The target is an acyl carrier protein from Pseudobdellovibrionaceae, or possibly one domain of it. Proteins of this family carry growing acyl chains between enzymes. The binding site is mostly helical and mixes acidic side chains with exposed hydrophobic ones.

Target sequence: MNQYSTQVVDIVNNILHEKFEVPKDALVPTANLKEDLQLDSLDFVDMFILLEQETGKNPQNVDFMKIKNLGDIYQLVSELTVQETVN

Starting design, a 91-residue minibinder: SEYERFERLFEVLTNMFHNAETNEQRRFAVDIFALLVGRSARYIPRAIRALRRGEGVSREEIRQLIRLHERMLVTFRELVREFERRLRASQ

Modelled complex:
């Protein structure tokens, strides 16, 4: 089941392609950020700053040490961009 | 701009260090800060070459990048000293 919207995937993939020069065909959820996409730990922080600018959401207490795959990014961004149902 | 990107990374990593709750998290922040210092150091010569080629970089932008790099070095030294202090205190 796809747990990420097309909007989430597009936001993340555009940042990685345009700002970090990641080829579009490498952008699959199972891609390891360090080993497959060759992003270092500074790139993670930089990417999250750009995500904050794009989404307007401030990711609090992100544990960068636990983020390994592109799918992890999609999940985090999905959680930031999906508004809680106010009931 | 590249200046604004470096400045934001500098701010975020400094805060990451100070908000850290464990020495492992502090080491992680220091290690990333070292990567930032290195990237800034490599970028400045590229910006100088772009200025010489008339590729949209101004002398003022280069001065700003150098001043920011100097601030990064001062802060980096302070963070390393504080990290070492905390390691000793944890023995």
């Amino acid at each position: 089941m796809n747990q990420y919207s097309t909007q989430v995937v597009d936001i993340v993939n555009n940042i990685l392609h345009e700002k970090f020069e990641v080829p579009k065909d490498a952008l699959v959820p199972t891609a390891n950020l360090k080993e497959d996409l060759q992003l270092d730990s500074l790139d993670f922080v930089d990417m999250f700053i750009l995500l904050e600018q794009e989404t307007g959401k401030n990711p609090q207490n992100v544990d960068f040490m636990k983020i390994k795959n592109l799918g992890d990014i999609y999940q985090l961004v999905s959680e930031l961009t999906v508004q809680e149902t106010v009931n | 701009s590249e200046y604004e990107r470096f400045e934001r990374l500098f701010e975020v990593l400094t805060n990451m260090f100070h908000n850290a709750e464990t020495n492992e998290q502090r080491r992680f922040a220091v290690d990333i800060f070292a990567l930032l210092v290195g990237r800034s150091a490599r970028y400045i010569p590229r910006a100088i070459r772009a200025l010489r080629r008339g590729e949209g970089v101004s002398r003022e932008e280069i001065r700003q990048l150098i001043r920011l790099h100097e601030r990064m070095l001062v802060t980096f030294r302070e963070l390393v000293r504080e990290f070492e202090r905390r390691l000793r205190a944890s023995q």

The binder's first helix lays L9 and V12 against the target's V45 and I49, while R5 and R8 pair with the target's D46 and E52. Its second helix covers the target's L42 with I32, L35 and L36, sets F28 against F64 and M65, and extends R39 to D40 and D43. All structures and outcomes here are computed, not measured, and real binding may differ. Substitutions always refer to the binder, and each variant is built on and compared with the current lead, initially the starting design.

## Variant 1: three arginines

For R5E, R8I and R39K together, the prediction is greatly weakened binding. The original arginines form salt bridges with the target's D46, E52, D40 and D43, and the variant cannot be placed reliably. Removing positive charge opposite an acidic surface is a plausible cause, though the substitutions cannot be judged separately.

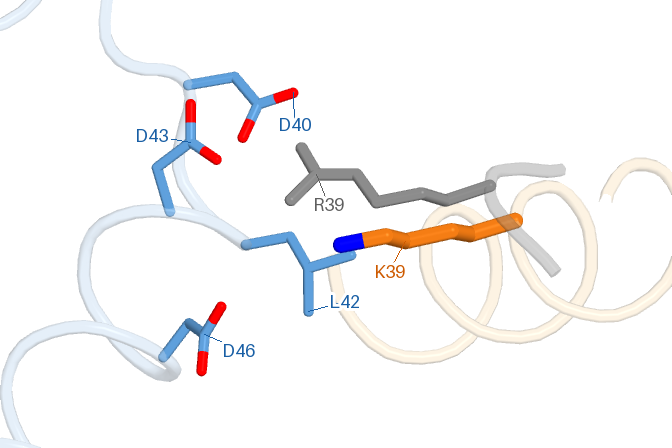
R39K near the target's D40, L42, D43 and D46, with the old side chain in gray, the new one in orange and target residues in blue. Dashes in these pictures mark polar contacts in a single prediction; some don't hold up in repeat predictions, and the text doesn't count them.

## Variant 2: positions 8, 28 and 35

If we introduce R8L, F28Y and L35I, we expect looser binding. L8 still touches the target's I49 but cannot pair with E52, and I35 keeps L42 but loses D40. Y28 adds a hydrogen bond to the backbone of the target's F64, which apparently does not offset the losses.

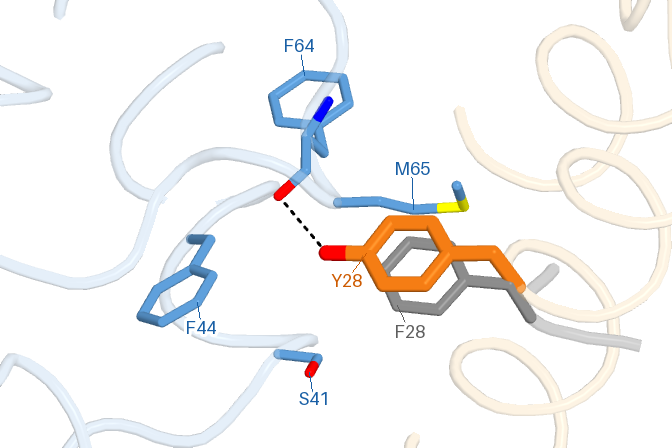
F28Y beside the target's S41, F44, F64 and M65.

## Variant 3: position 39

Variant R39E is predicted to lower affinity. Glutamate stays against the target's L42 but loses the salt bridges to D40 and D43, and probably repels those aspartates. The binder's L35 also leaves D40.

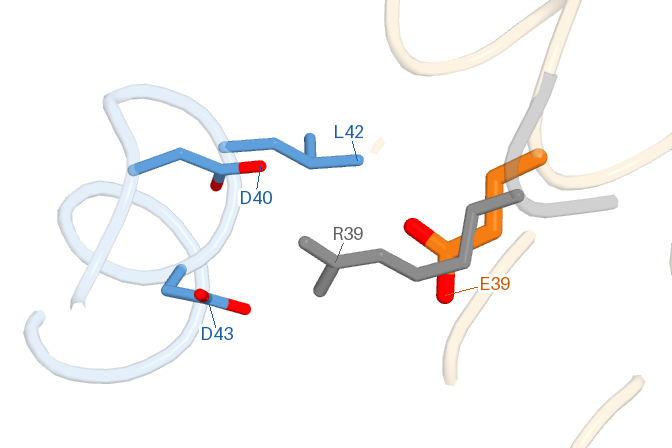
R39E with the target's D40, L42 and D43.

## Variant 4: position 12

The modelled consequence of V12I is strengthened binding. Isoleucine keeps valine's contacts with the target's V45 and I49 and, being a carbon longer, also reaches P59. A backbone hydrogen bond to the target's Q60 appears, and the binder's N15 now touches and hydrogen-bonds to Q60 too, although L13 leaves V45. A fuller fit seems to engage this edge of the site. V12I is carried forward into the current lead.

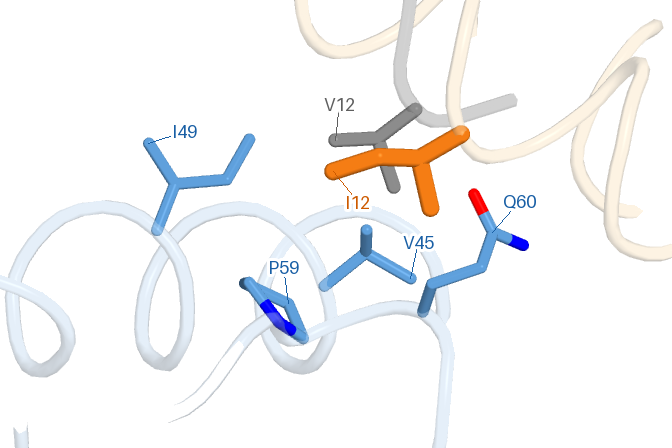
V12I among the target's V45, I49, P59 and Q60.

## Variant 5: positions 9, 32 and 36

With L9F, I32W and L36I, computed binding is far weaker than in the current lead. All three original residues contact the target's L42, and no dependable arrangement emerges once they change. Two large aromatic rings may crowd this closely fitted region, but neither is tested alone.

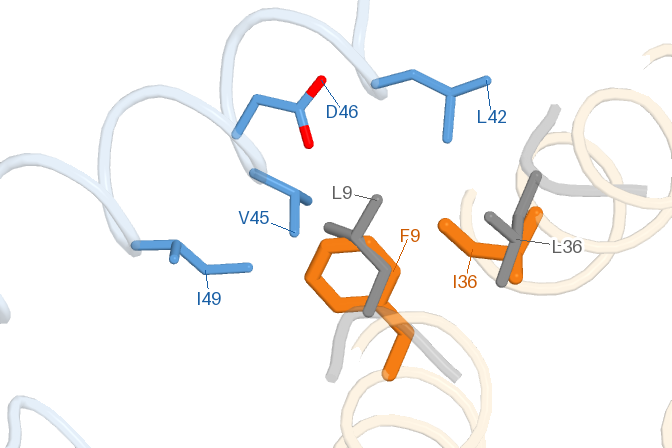
L9F and L36I near the target's L42, V45, D46 and I49.

## Variant 6: position 67

If we introduce R67E, predicted binding holds about steady. This position, on the binder's third helix, makes no lasting target contact with either side chain, which probably explains why charge reversal is tolerated. The substitution is not kept.

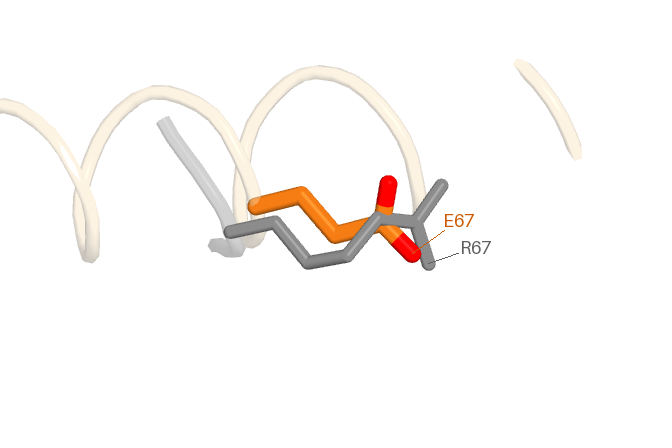
R67E, with no target residue close enough to be drawn.

## Variant 7: position 9

Variant L9A is expected to lower affinity sharply. Leucine sits among the target's L42, V45, D46 and I49, whereas alanine only grazes V45 and I49. The binder also loses R5's salt bridge to D46 and the hydrogen bonds from I12 and N15 to Q60, suggesting that leucine helps seat the whole first helix.

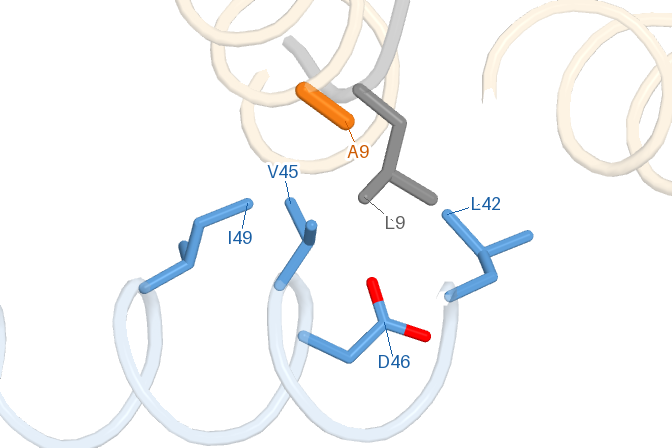
L9A facing the target's L42, V45, D46 and I49.

## Variant 8: position 39

The predicted consequence of R39K alone is much weaker binding. In the current lead, arginine bridges the target's D40, D43 and D46. Lysine retains D46 and the contact with L42, but loses D40 and D43, and the binder's links to Q60 disappear. Positive charge seems insufficient: arginine's broad guanidinium group can engage several carboxylates more readily than lysine's amine.

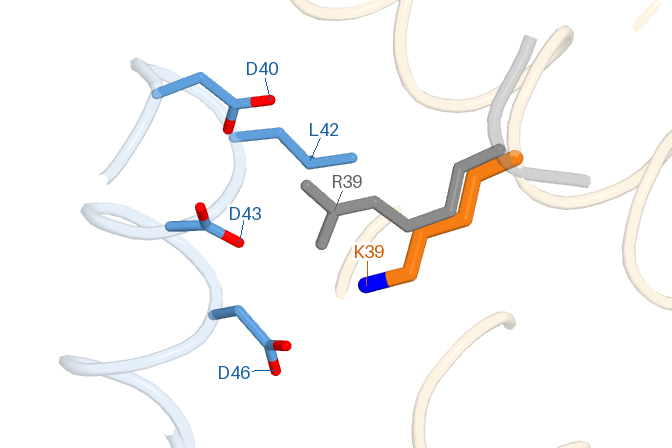
R39K beside the target's D40, L42, D43 and D46.

## Variant 9: position 8

For R8V, the model calls binding greatly weakened. Valine preserves the contact with the target's I49 but not the salt bridge to E52, while the binder's I12 slips off V45 and the hydrogen bonds to Q60 are lost. Arginine probably suits this position because it offers both a nonpolar stem and a charged tip.

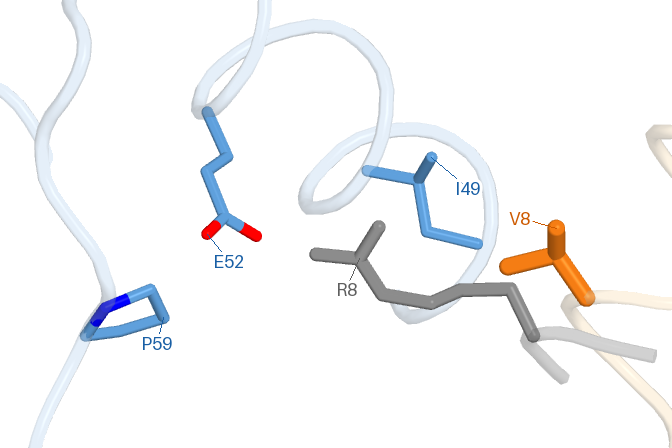
R8V near the target's I49, E52 and P59.

## Variant 10: positions 5, 8 and 24

If we introduce R5M, R8P and E24L, we expect far looser binding. The original residues meet the target's D46, I49, E52 and M65, but the variant's placement is too uncertain to assign new contacts. It removes the charges that pair with D46 and E52 and puts proline within a helix, and either change could contribute.

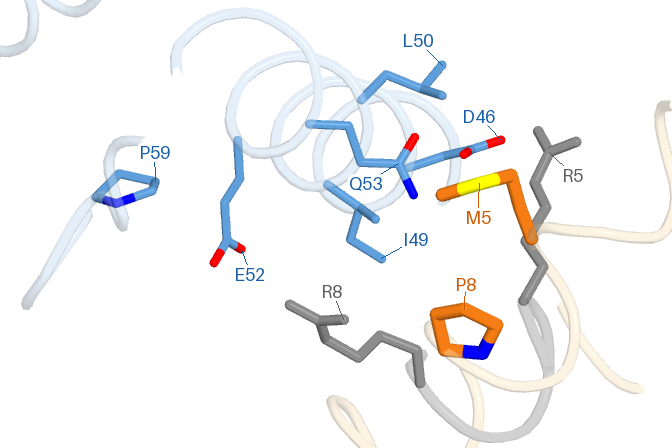
R5M and R8P near the target's D46, I49, L50, E52, Q53 and P59.

## Variant 11: position 28

Variant F28K is modelled as strongly affinity-lowering. The phenyl ring rests against the target's S41, F64 and M65, while lysine merely brushes M65. The binder's I12 also loses V45, and the hydrogen bonds to Q60 go. A flexible, charged chain appears to be poor cover for this largely hydrophobic patch.

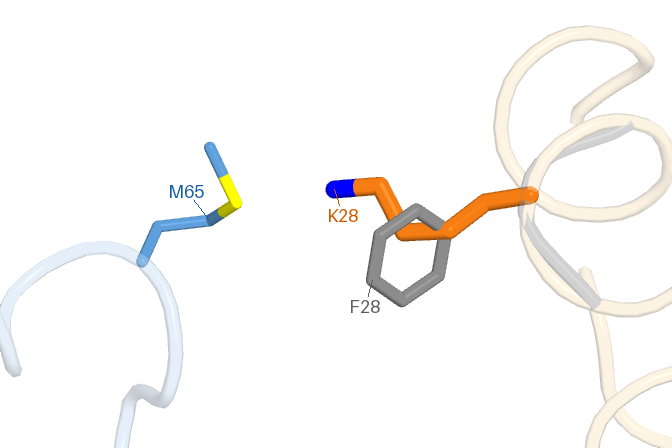
F28K near the target's M65, with the old binder laid onto the new pose.

## Variant 12: position 39

The expected consequence of R39Y is a large loss of binding. Tyrosine cannot reproduce arginine's salt bridges to the target's D40, D43 and D46, and the model finds no convincing way to dock the variant. As with glutamate and lysine, the likely problem is a poor match to the aspartate cluster.

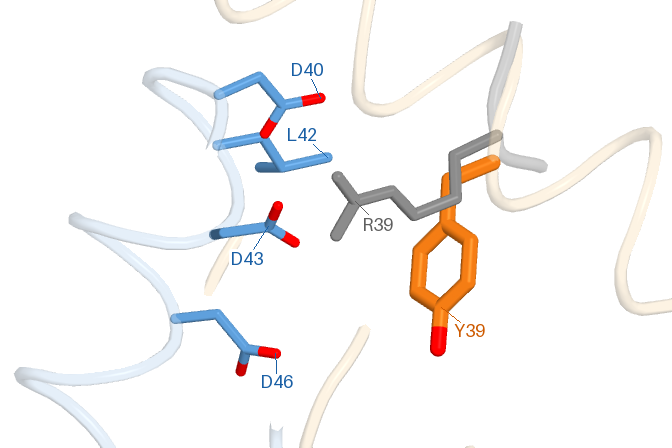
R39Y with the target's D40, L42, D43 and D46.

## Variant 13: positions 8, 12 and 36

With R8E, I12L and L36A, predicted binding falls far below that of the current lead. E8 stays on the target's I49 but trades the E52 salt bridge for a hydrogen bond to Q53. L12 keeps V45 and I49 but loses P59 and Q60, and A36 still touches L42. The binder's L13 regains V45 as N15 leaves Q60. How the cost divides among the substitutions is unresolved.

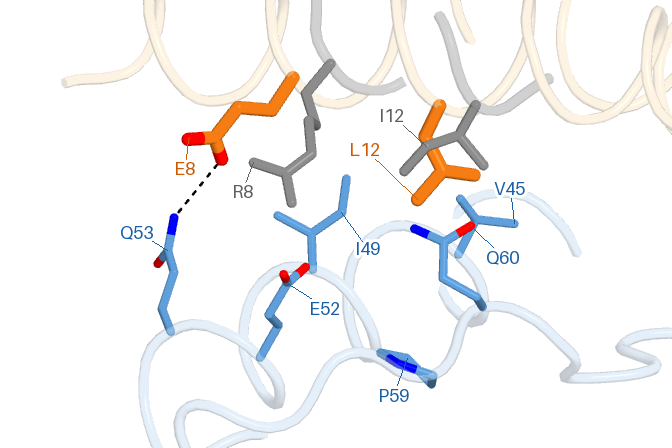
I12L and R8E with the target's V45, I49, E52, Q53, P59 and Q60.

## Variant 14: position 28

If we introduce F28I, computed binding becomes much looser. Isoleucine holds none of the ring's contacts with the target's S41, F64 and M65, and the binder again loses I12's contact with V45 and the hydrogen bonds to Q60. Hydrophobicity alone seems inadequate without the reach and flat face of an aromatic ring.

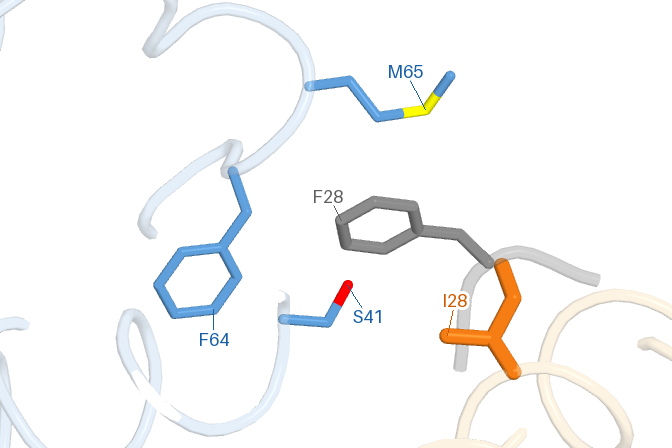
F28I opposite the target's S41, F64 and M65.

## Variant 15: position 9

Variant L9I is predicted to reduce affinity greatly. Isoleucine touches the same target residues as leucine (L42, V45, D46 and I49), so these contacts do not explain the result. Its different branching may shift the binder, since I12 loses its hydrogen bond to Q60, N15 no longer rests against Q60, and L35 leaves D40.

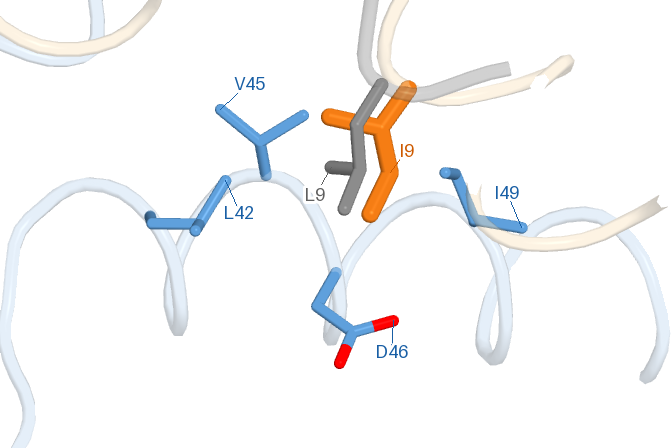
L9I among the target's L42, V45, D46 and I49.

## Variant 16: position 35

The computed consequence of L35A is much weaker binding. Alanine still touches the target's L42 but no longer reaches D40, and the binder's I12 and N15 lose their links to Q60. Isoleucine also misses D40 in variant 2, so leucine's reach may be what matters.

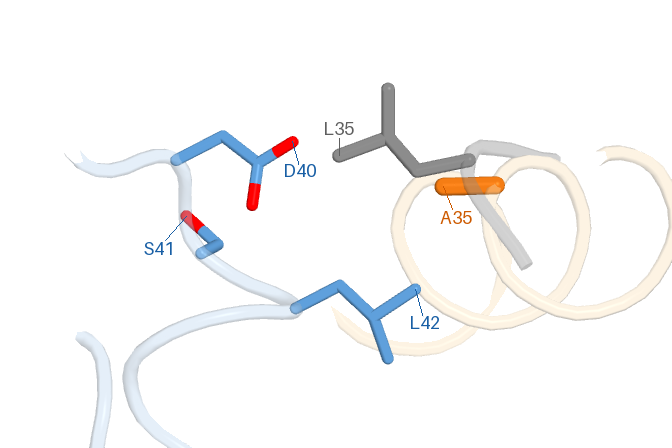
L35A beside the target's D40, S41 and L42.

## Variant 17: positions 28, 32 and 38

For F28Y, I32T and G38P together, the prediction is improved binding. Y28 keeps the ring's contacts with the target's S41, F64 and M65 and adds a hydrogen bond to the F64 backbone. T32 remains against S41 and L42 while hydrogen-bonding to S41. Position 38 makes no persistent target contact as either glycine or proline. The new hydrogen bonds plausibly help, but no substitution can be credited alone, and F28Y also appears in the less favorable variant 2. All three are carried forward.

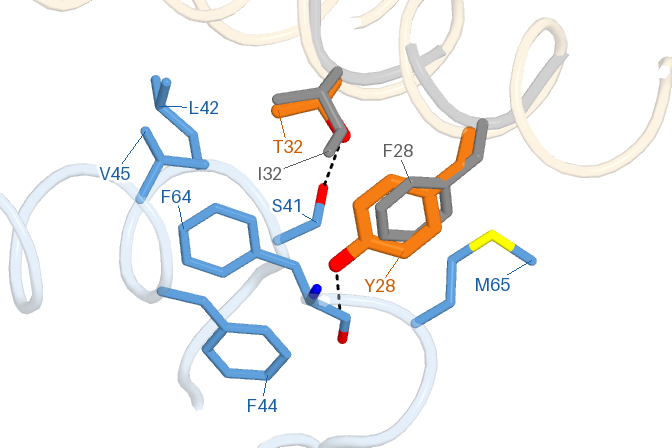
F28Y and I32T with the target's S41, L42, F44, V45, F64 and M65.

## The final design

The best design combines V12I, F28Y, I32T and G38P. It is predicted to bind far better than the starting design, with a confidently modelled interface.

Final sequence: SEYERFERLFEILTNMFHNAETNEQRRYAVDTFALLVPRSARYIPRAIRALRRGEGVSREEIRQLIRLHERMLVTFRELVREFERRLRASQ

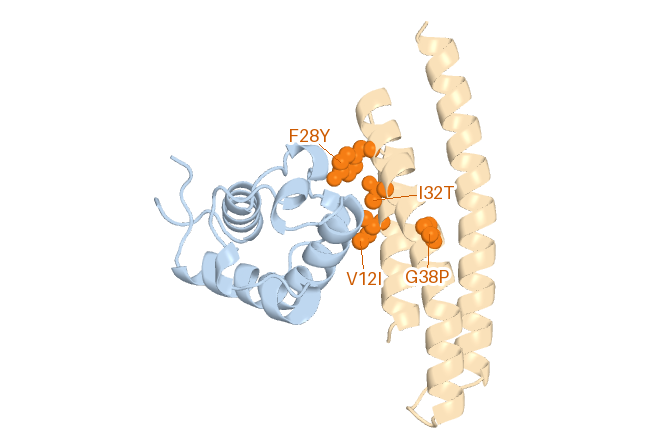
The final complex, with the target in pale blue, the binder in pale orange and side chains that differ from the start as orange spheres.

The predictions favor a closely fitted hydrophobic center with arginines at its acidic edges. On the binder's first helix, leucine at 9 fits the target's L42, V45 and I49, while isoleucine at 12 reaches P59 and, with N15, engages Q60. On the second, leucine at 35 spans D40 and L42, and an aromatic ring at 28 covers F64 and M65. Tyrosine at 28 and threonine at 32 add hydrogen bonds, though their support comes only in combination with G38P.

Arginine is favored at 39 for the target's D40 and D43, and at 8 for I49 and E52. R5 pairs with D46 but is never changed alone. The changes to avoid, according to the predictions, are replacing R8 or R39, shrinking L9 or L35, and removing the ring at 28. Even conservative exchanges such as L9I and R39K are disfavored, suggesting that this target reads side-chain shape as closely as charge and hydrophobicity.